# A nanobody against a bacterial FeoA family protein

An arginine, with a phenylalanine and two leucines for helical neighbours, marked the site on this target, a bacterial FeoA family protein. A strand ran beside them, offering both side chains and backbone to a binding partner.

Target sequence: MAELKLDDLRTGEKGKIVKILGNGSFRIRLMELGFVPGAEVKVVRYAPLKDPVEYEIKGYHITLRHEEAAQILVKKLD

Starting nanobody: EVQLQASGGGLVQAGGSLRLSCAASGSGFRIAAGAWYRQSPGKERELVAKSAGGRITYADSVKGRFTISNDAAKNTVDLQMNSLKPEDTAVYYCNAVLAPRDPRLRFLVDVWGQGTQVTVSS

Structure prediction before any mutation:
């Protein structure tokens, strides 16, 4: 199965969380928001300059920059 | 889990007062902006008050009667409602933008709380 980085997904696409690569506070805060293995995340929209990107997970809307989203591995959903 | 928990609703006579409170759970986050909305049966949810970046906005129908405030120590956004009218009867919802307390993290989270019923009898 191919793993992608979350920032490889485009508007309207969904992924299933595999893991978060980073350590420390970033990982802990995102896990509190539901970024846990098996959770579904959806790309809501890209900002006009294509950074940051708005995502939806577990009813939260979270804005991540590409460098942050690149730390999150997903499997793309159809 | 990160949640907004609303409290303080209830039944009050016209002319009375209530204080709604909306607390963010999760010790790693702070409220960066807060708002209160309300929804009456058959109507759209409407903004009541918003506090963001030192700017405060009120709906015309509540100006002079309602006050929004943030309490950083309690991590709450509160709505003081005075001189209540039957028209203020609604389910009240808080909404907040949360920021990580760690200043190295710059992402923001938009969260809604559960509704709390406010009923004003004449």
């Amino acid at each position: 199965m191919a793993e992608l980085k979350l920032d490889d997904l485009r508007t309207g696409e969904k992924g299933k969380i595999v893991k978060i690569l980073g350590n420390g506070s970033f990982r802990i805060r995102l896990m509190e928001l539901g970024f846990v293995p098996g959770a579904e995340v959806k790309v809501v929209r890209y900002a006009p300059l294509k950074d940051p990107v708005e995502y939806e997970i577990k009813g939260y809307h979270i804005t991540l920059r590409h460098e942050e989203a690149a730390q999150i591995l997903v499997k793309k959903l159809d | 889990e990160v949640q907004l928990q609303a409290s303080g609703g209830g039944l009050v006579q016209a002319g009375g007062s209530l204080r709604l409170s909306c607390a963010a759970s999760g010790s790693g986050f702070r409220i960066a902006a807060g708002a209160w909305y309300r929804q009456s049966p058959g109507k759209e949810r409407e903004l009541v008050a918003k506090s963001a970046g030192g700017r405060i906005t009120y709906a015309d129908s509540v100006k002079g009667r309602f006050t929004i405030s943030n309490d950083a120590a309690k991590n709450t956004v509160d709505l003081q409602m005075n001189s209540l009218k039957p028209e203020d009867t609604a389910v009240y919802y808080c909404n907040a933008v949360l920021a990580p307390r760690d200043p190295r993290l710059r992402f923001l989270v938009d969260v809604w709380g559960q509704g709390t019923q406010v009923t004003v009898s004449s």

All structures and outcomes described here were computed from models of the interface, and none was measured. Residues are numbered sequentially along each chain, without an antibody numbering scheme.

At the outset, the binder's CDR3 loop paired with the target's strand at His61 and Thr63 and laid Phe107 between strand and helix. CDR1 and the framework residue Val2 also touched the target. Each round altered the binder and was compared with the baseline, the best design up to that point.

Round 1. F29W enlarged a CDR1 residue that lay against the target's Arg29 and Leu33. The modelled interface improved, and the swap was kept. Tryptophan retained both contacts and added a hydrogen bond to the target's Glu32, which its ring NH can donate and phenylalanine cannot. Elsewhere, the binder's Pro100 met the target's Arg29, while Phe107 lost contact with the target's Leu33.

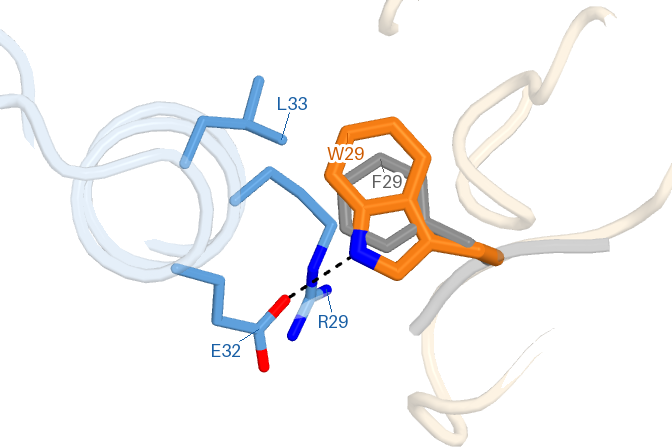
F29W beside the target's Arg29, Glu32 and Leu33, with the old side chain in gray, the new one in orange and target residues in blue. The close-ups each come from a single predicted structure, whose polar contacts are dashed; the discussion ignores those that don't recur across predictions.

Round 2. L105I changed the branching of a CDR3 side chain that rested on the target's Ser25 and Phe26. The variant was a far poorer predicted binder and was discarded. It could not be placed reliably on the target, so no contacts explained such a large response to so modest a change.

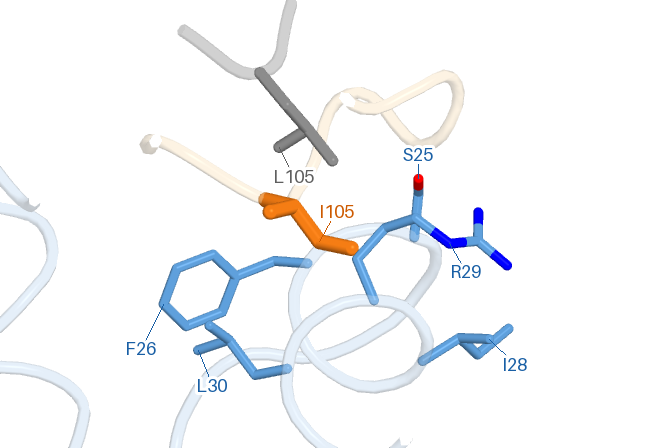
L105I, laid onto the earlier pose, near the target's Ser25, Phe26 and Arg29.

Round 3. D110S replaced a CDR3 aspartate whose backbone was hydrogen-bonded to that of the target's His61. Predicted binding was improved, and serine entered the baseline. The backbone bond persisted and nothing new appeared. Shedding a charge that had no partner may have helped, though the contacts did not show it.

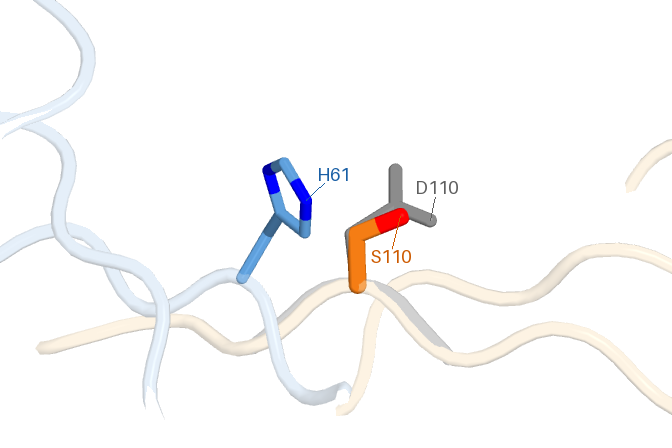
D110S opposite the target's His61.

Round 4. W29F restored the original residue in place of the tryptophan, which touched the target's Arg29 and Leu33 and bonded to Glu32. Predicted binding was essentially unchanged, and tryptophan stayed. Phenylalanine kept the packing but not the hydrogen bond, while the binder's Pro100 and Phe107 lost contact with the target's Arg29 and Glu68, respectively. Tryptophan's earlier advantage therefore seemed small or dependent on context.

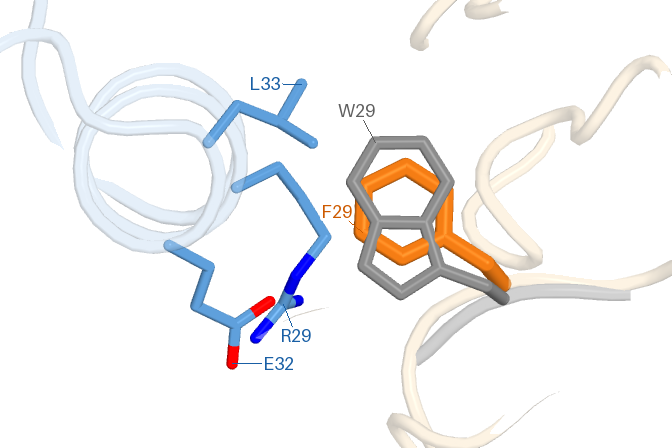
W29F beside the target's Arg29, Glu32 and Leu33.

Round 5. R106H and L108Y were made together in CDR3. Arg106 had only grazed the target's Glu68, and Leu108 had paired through its backbone with the target's Thr63. Predicted affinity was higher, and both swaps were carried forward. His106 settled against the target's Arg65, the backbones of His106 and Phe107 bonded to the target's Glu68, and Tyr108 added side-chain packing on Thr63. A mostly neutral histidine plausibly suited Arg65 better than another positive charge, but the credit could not be divided.

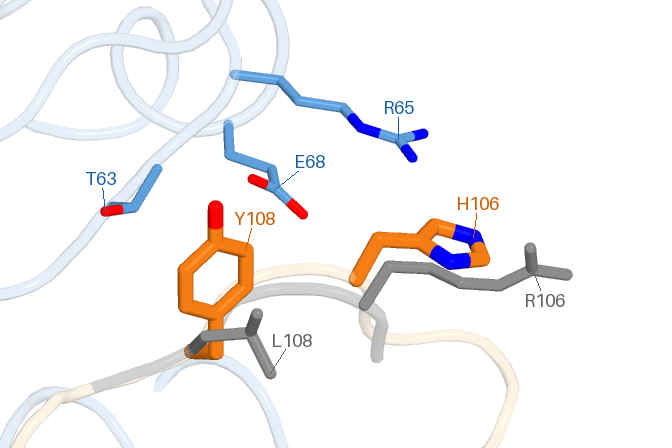
R106H and L108Y near the target's Thr63, Arg65 and Glu68.

Round 6. V111I lengthened a CDR3 side chain lying on the target's Tyr60. The swap was predicted to be harmless but brought no gain, so valine remained. Isoleucine made the same contact, although the binder's Phe107 lost its backbone bond to the target's Glu68. The extra carbon apparently found nothing more to cover.

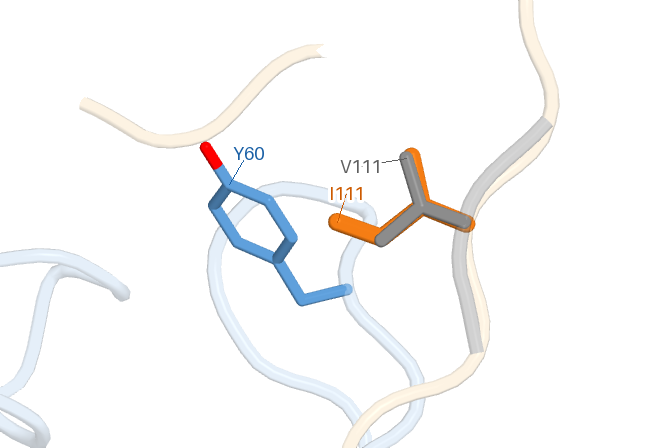
V111I against the target's Tyr60.

Round 7. G28I added bulk to a CDR1 glycine that brushed the target's Arg29, while D102N neutralized a CDR3 aspartate that touched and hydrogen-bonded to the target's Ser25. Predicted binding was sharply reduced, and neither swap was kept. No dependable pose emerged. Lost glycine flexibility or a weaker hydrogen bond could each have been responsible.

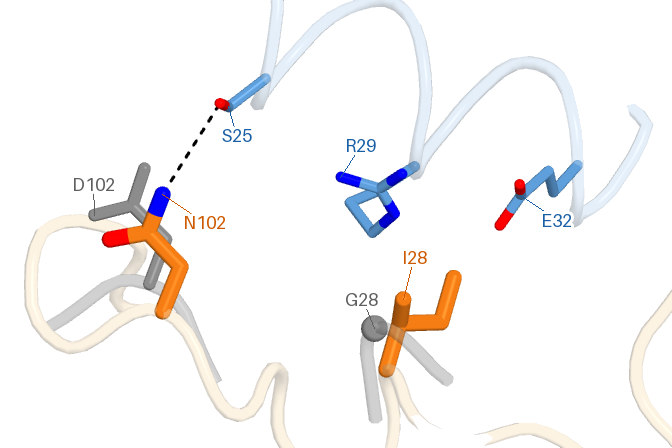
G28I and D102N near the target's Ser25, Arg29 and Glu32.

Round 8. F107S put a small polar residue in place of the ring that contacted the target's Phe26, Arg29, Leu30, Ile62, Leu64 and Glu68. Predicted affinity was far lower, and the baseline stood. The model gave no trustworthy placement, probably because serine left a largely hydrophobic pocket empty.

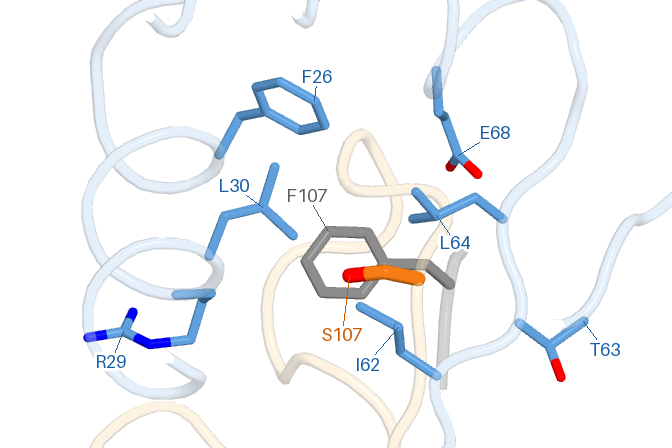
F107S, laid onto the earlier pose, among the target's Phe26, Arg29, Leu30, Ile62 and Leu64.

Round 9. W29Y and Y108L altered two aromatic residues. Trp29 had engaged the target's Arg29, Glu32 and Leu33, and Tyr108 its Thr63. The modelled interface deteriorated badly, and both swaps were dropped. Tyr29 touched and bonded to the target's Arg29 but missed Glu32 and Leu33, while Leu108 kept only its backbone pairing. The binder's Val2 gained packing on the target's Tyr60, but the Pro100 contact and both backbone bonds to the target's Glu68 disappeared. With losses so scattered, neither swap could be singled out.

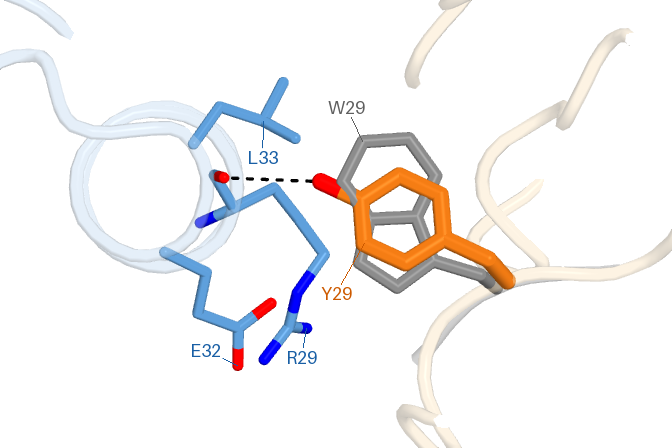
W29Y beside the target's Arg29, Glu32 and Leu33.

Round 10. R104I changed a CDR3 residue that only skimmed the target's Ser25, and F107A trimmed the pocket-filling ring to a methyl group. The pair was predicted to be very harmful and was set aside. The binding pose became uncertain. Given round 8, the emptied pocket was the likelier cause, though R104I was never tried alone.

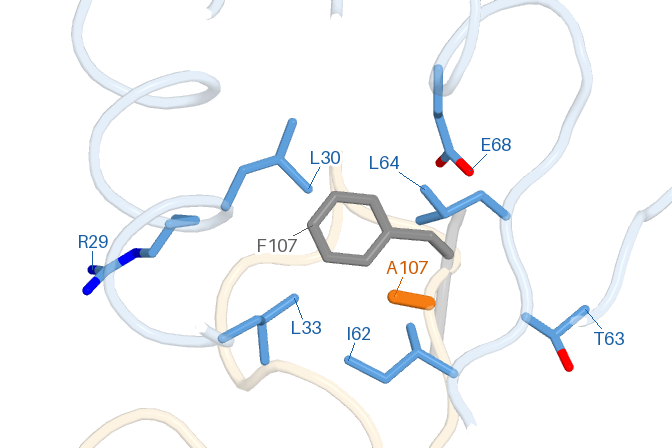
F107A facing the target's Arg29, Leu30, Ile62 and Leu64.

Round 11. A33S changed a CDR1 residue with no persistent target contact, and L105I again altered the leucine on the target's Ser25 and Phe26. The result was a better predicted binder and became the baseline. Ile105 kept the leucine's contacts, and the binder's Ser33 stayed clear of the target. His106 gained a hydrogen bond to the target's Arg65, while Asp102 lost its bond to the target's Ser25. The contacts did not explain the contrast with round 2. Either Ser33 or the swaps adopted in between may have helped the loop accommodate isoleucine.

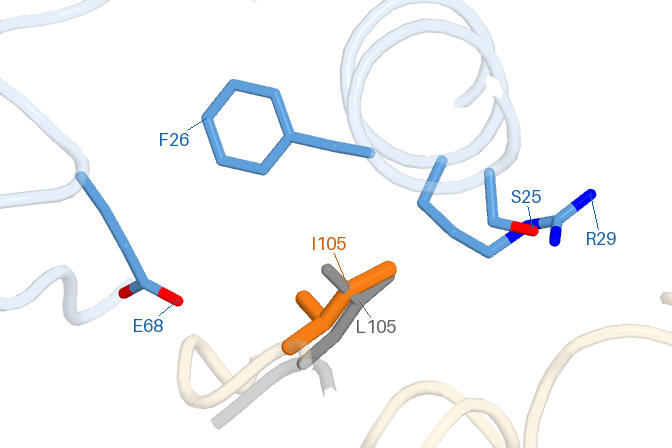
L105I near the target's Ser25, Phe26 and Arg29.

Round 12. H106K replaced the histidine bonded to the target's Arg65 and Glu68, and Y108L removed the ring on the target's Thr63. Predicted affinity fell steeply, so the baseline was retained. Lys106 made only glancing contact with its two neighbours, and Leu108 kept just the backbone bond. A positive charge beside Arg65 was a plausible liability, although the lost tyrosine may also have mattered.

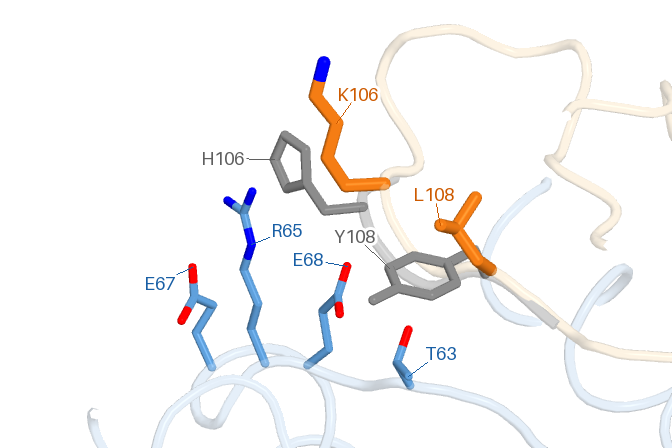
H106K and Y108L near the target's Thr63, Arg65, Glu67 and Glu68.

Round 13. Y108R, made alone, exchanged the tyrosine on the target's Thr63 for a long, charged residue. Predicted binding stayed about level, and tyrosine was kept. The backbone pairing survived without the side-chain packing, and the binder's Asp102 and Val109 lost contact with the target's Ser25 and Ile62, respectively. The ring's packing on Thr63 thus appeared dispensable.

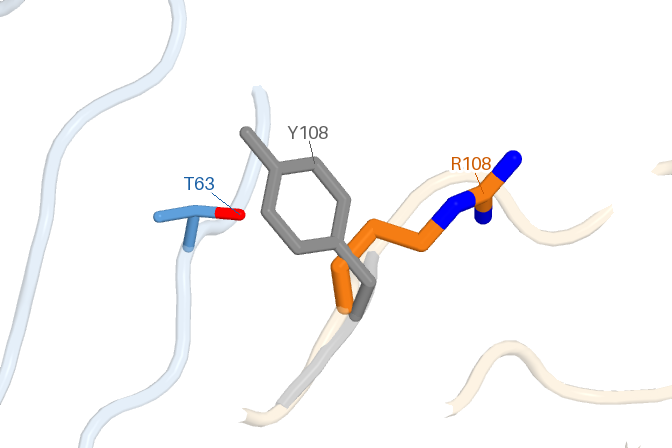
Y108R opposite the target's Thr63.

Round 14. D102Q changed the residue resting on the target's Ser25, and F107L put an aliphatic side chain in place of the ring in the pocket. The modelled interface deteriorated markedly, and neither swap survived. Gln102 bonded to the target's Ser25 and Arg29. Leu107 kept much of the pocket and reached the target's Leu33, but lost its Phe26 and Glu68, while the binder's Tyr108 stopped packing on Thr63. The new hydrogen bonds may have been poor compensation for an incompletely filled pocket.

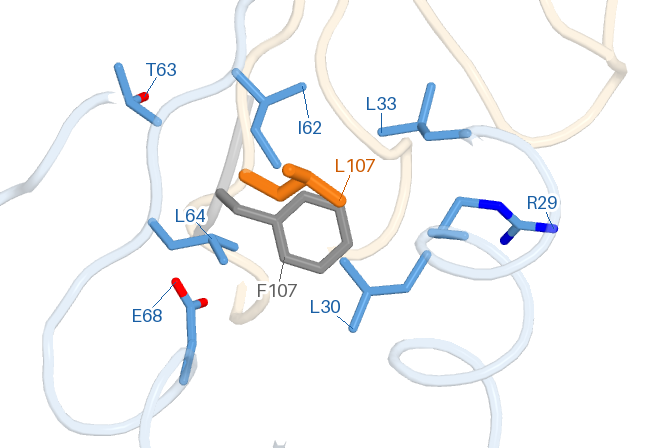
F107L among the target's Arg29, Leu30, Leu33, Ile62 and Leu64.

Round 15. F107N substituted an amide for the ring that spanned the target's helix and strand. This was a much poorer predicted binder and was rejected. No convincing pose was found. Asparagine was presumably too small and too polar for the target's Leu30, Ile62 and Leu64.

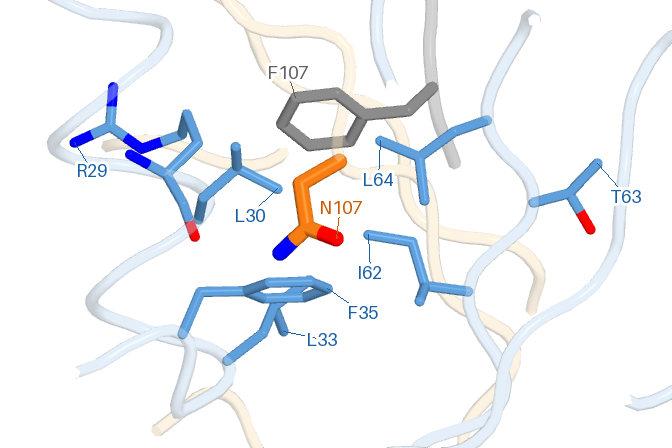
F107N, laid onto the earlier pose, near the target's Leu30, Leu33, Ile62 and Leu64.

Round 16. Y108D placed an acid where tyrosine met the target's Thr63, and V109F enlarged a valine nestled against the target's Leu33, Tyr60 and Ile62. Predicted binding was greatly reduced, and the baseline held. Asp108 kept its backbone bond and Phe109 touched the same three residues, but the binder's Ser110 no longer paired with the target's His61. The larger ring may have pushed the strands apart, or aspartate, a poor strand former, may have loosened them.

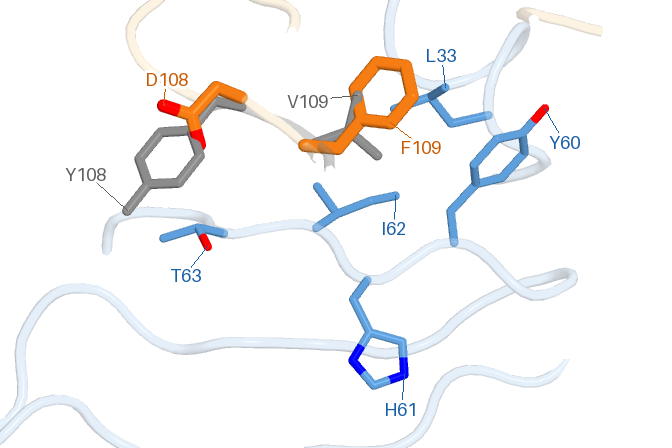
Y108D and V109F along the target's Leu33, Tyr60, His61, Ile62 and Thr63.

Round 17. S110R introduced a positive charge at the position paired with the target's His61. Predicted affinity barely moved, and serine remained. Arginine made the same backbone bond and nothing else. Its side chain probably faced solvent, consistent with a position where the earlier acid was the least suitable of the three residues tried.

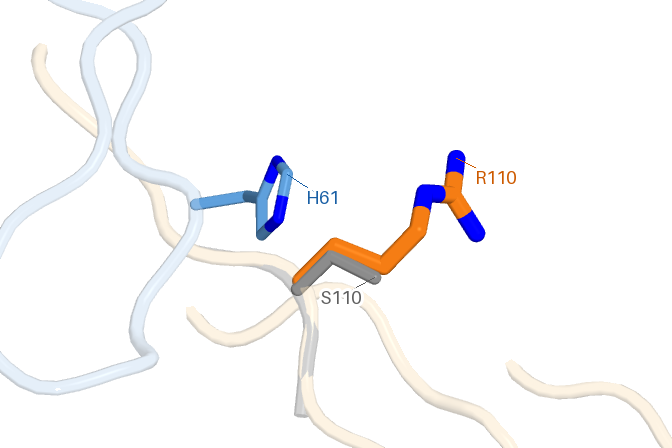
S110R opposite the target's His61.

Round 18. F107R replaced the ring packed on the target's Phe26, Leu30, Ile62 and Leu64 with a large, charged side chain. The swap was predicted to be severely harmful and was not adopted. The complex could not be modelled with confidence. Burying a charge among hydrophobic residues, close to the target's Arg29, would probably have been costly.

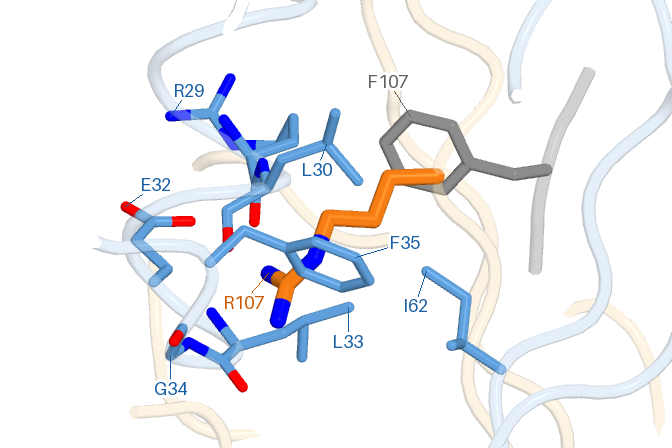
F107R, laid onto the earlier pose, near the target's Arg29, Leu30, Leu33 and Ile62.

Round 19. H106R and Y108L restored two starting residues, replacing the histidine on the target's Arg65 and Glu68 and the tyrosine on its Thr63. Predicted affinity was much lower, and both swaps were discarded. Arg106 brought its charge close to Arg65 and lost the histidine's bonds, while Leu108 kept only backbone pairing. Repulsion was a likely contributor, as in round 12. However, Y108L was never tried alone, and a cost from leucine could not be excluded.

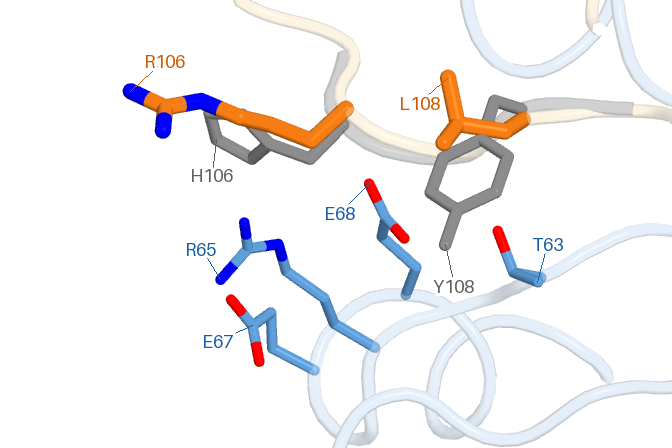
H106R and Y108L near the target's Thr63, Arg65, Glu67 and Glu68.

The best design overall was the baseline from round 11, which carried F29W, A33S, L105I, R106H, L108Y and D110S. It was a far better predicted binder than the starting nanobody, with a confidently modelled interface.

Final nanobody: EVQLQASGGGLVQAGGSLRLSCAASGSGWRIASGAWYRQSPGKERELVAKSAGGRITYADSVKGRFTISNDAAKNTVDLQMNSLKPEDTAVYYCNAVLAPRDPRIHFYVSVWGQGTQVTVSS

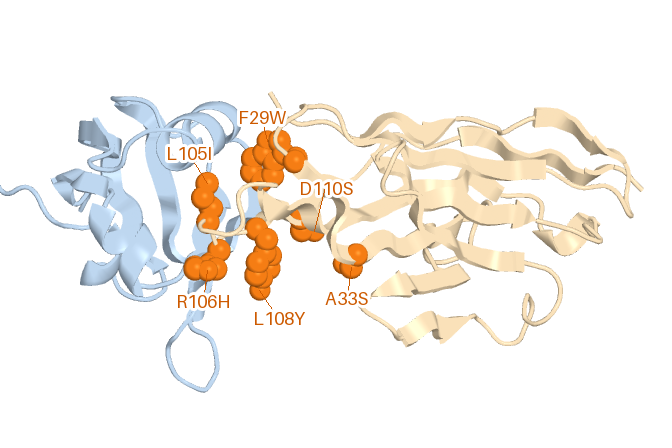
The final complex, with the target in pale blue, the binder in pale orange and the side chains that differ from the start as orange spheres.

Above all, the predictions favored phenylalanine at binder position 107, filling the pocket formed by the target's Phe26, Arg29, Leu30, Ile62 and Leu64. Serine, asparagine and arginine each carried a large predicted penalty there, as did pairs of swaps that included alanine or leucine.

They also favored intact backbone pairing from binder positions 108 and 110 to the target's Thr63 and His61. Tyrosine or arginine served at 108, and serine or arginine at 110, with acids best avoided at both. Compact hydrophobic residues suited the neighbouring positions: valine at 109, and valine or isoleucine at 111, against the target's Tyr60.

Around this core, the models preferred histidine at binder position 106 to a positive charge beside the target's Arg65, although that evidence came only from paired swaps. Tryptophan or phenylalanine at binder position 29 covered the target's Arg29 and Leu33. An aliphatic residue at 105 covered the target's Ser25 and Phe26, with isoleucine favored only in the later design that also carried the binder's Ser33.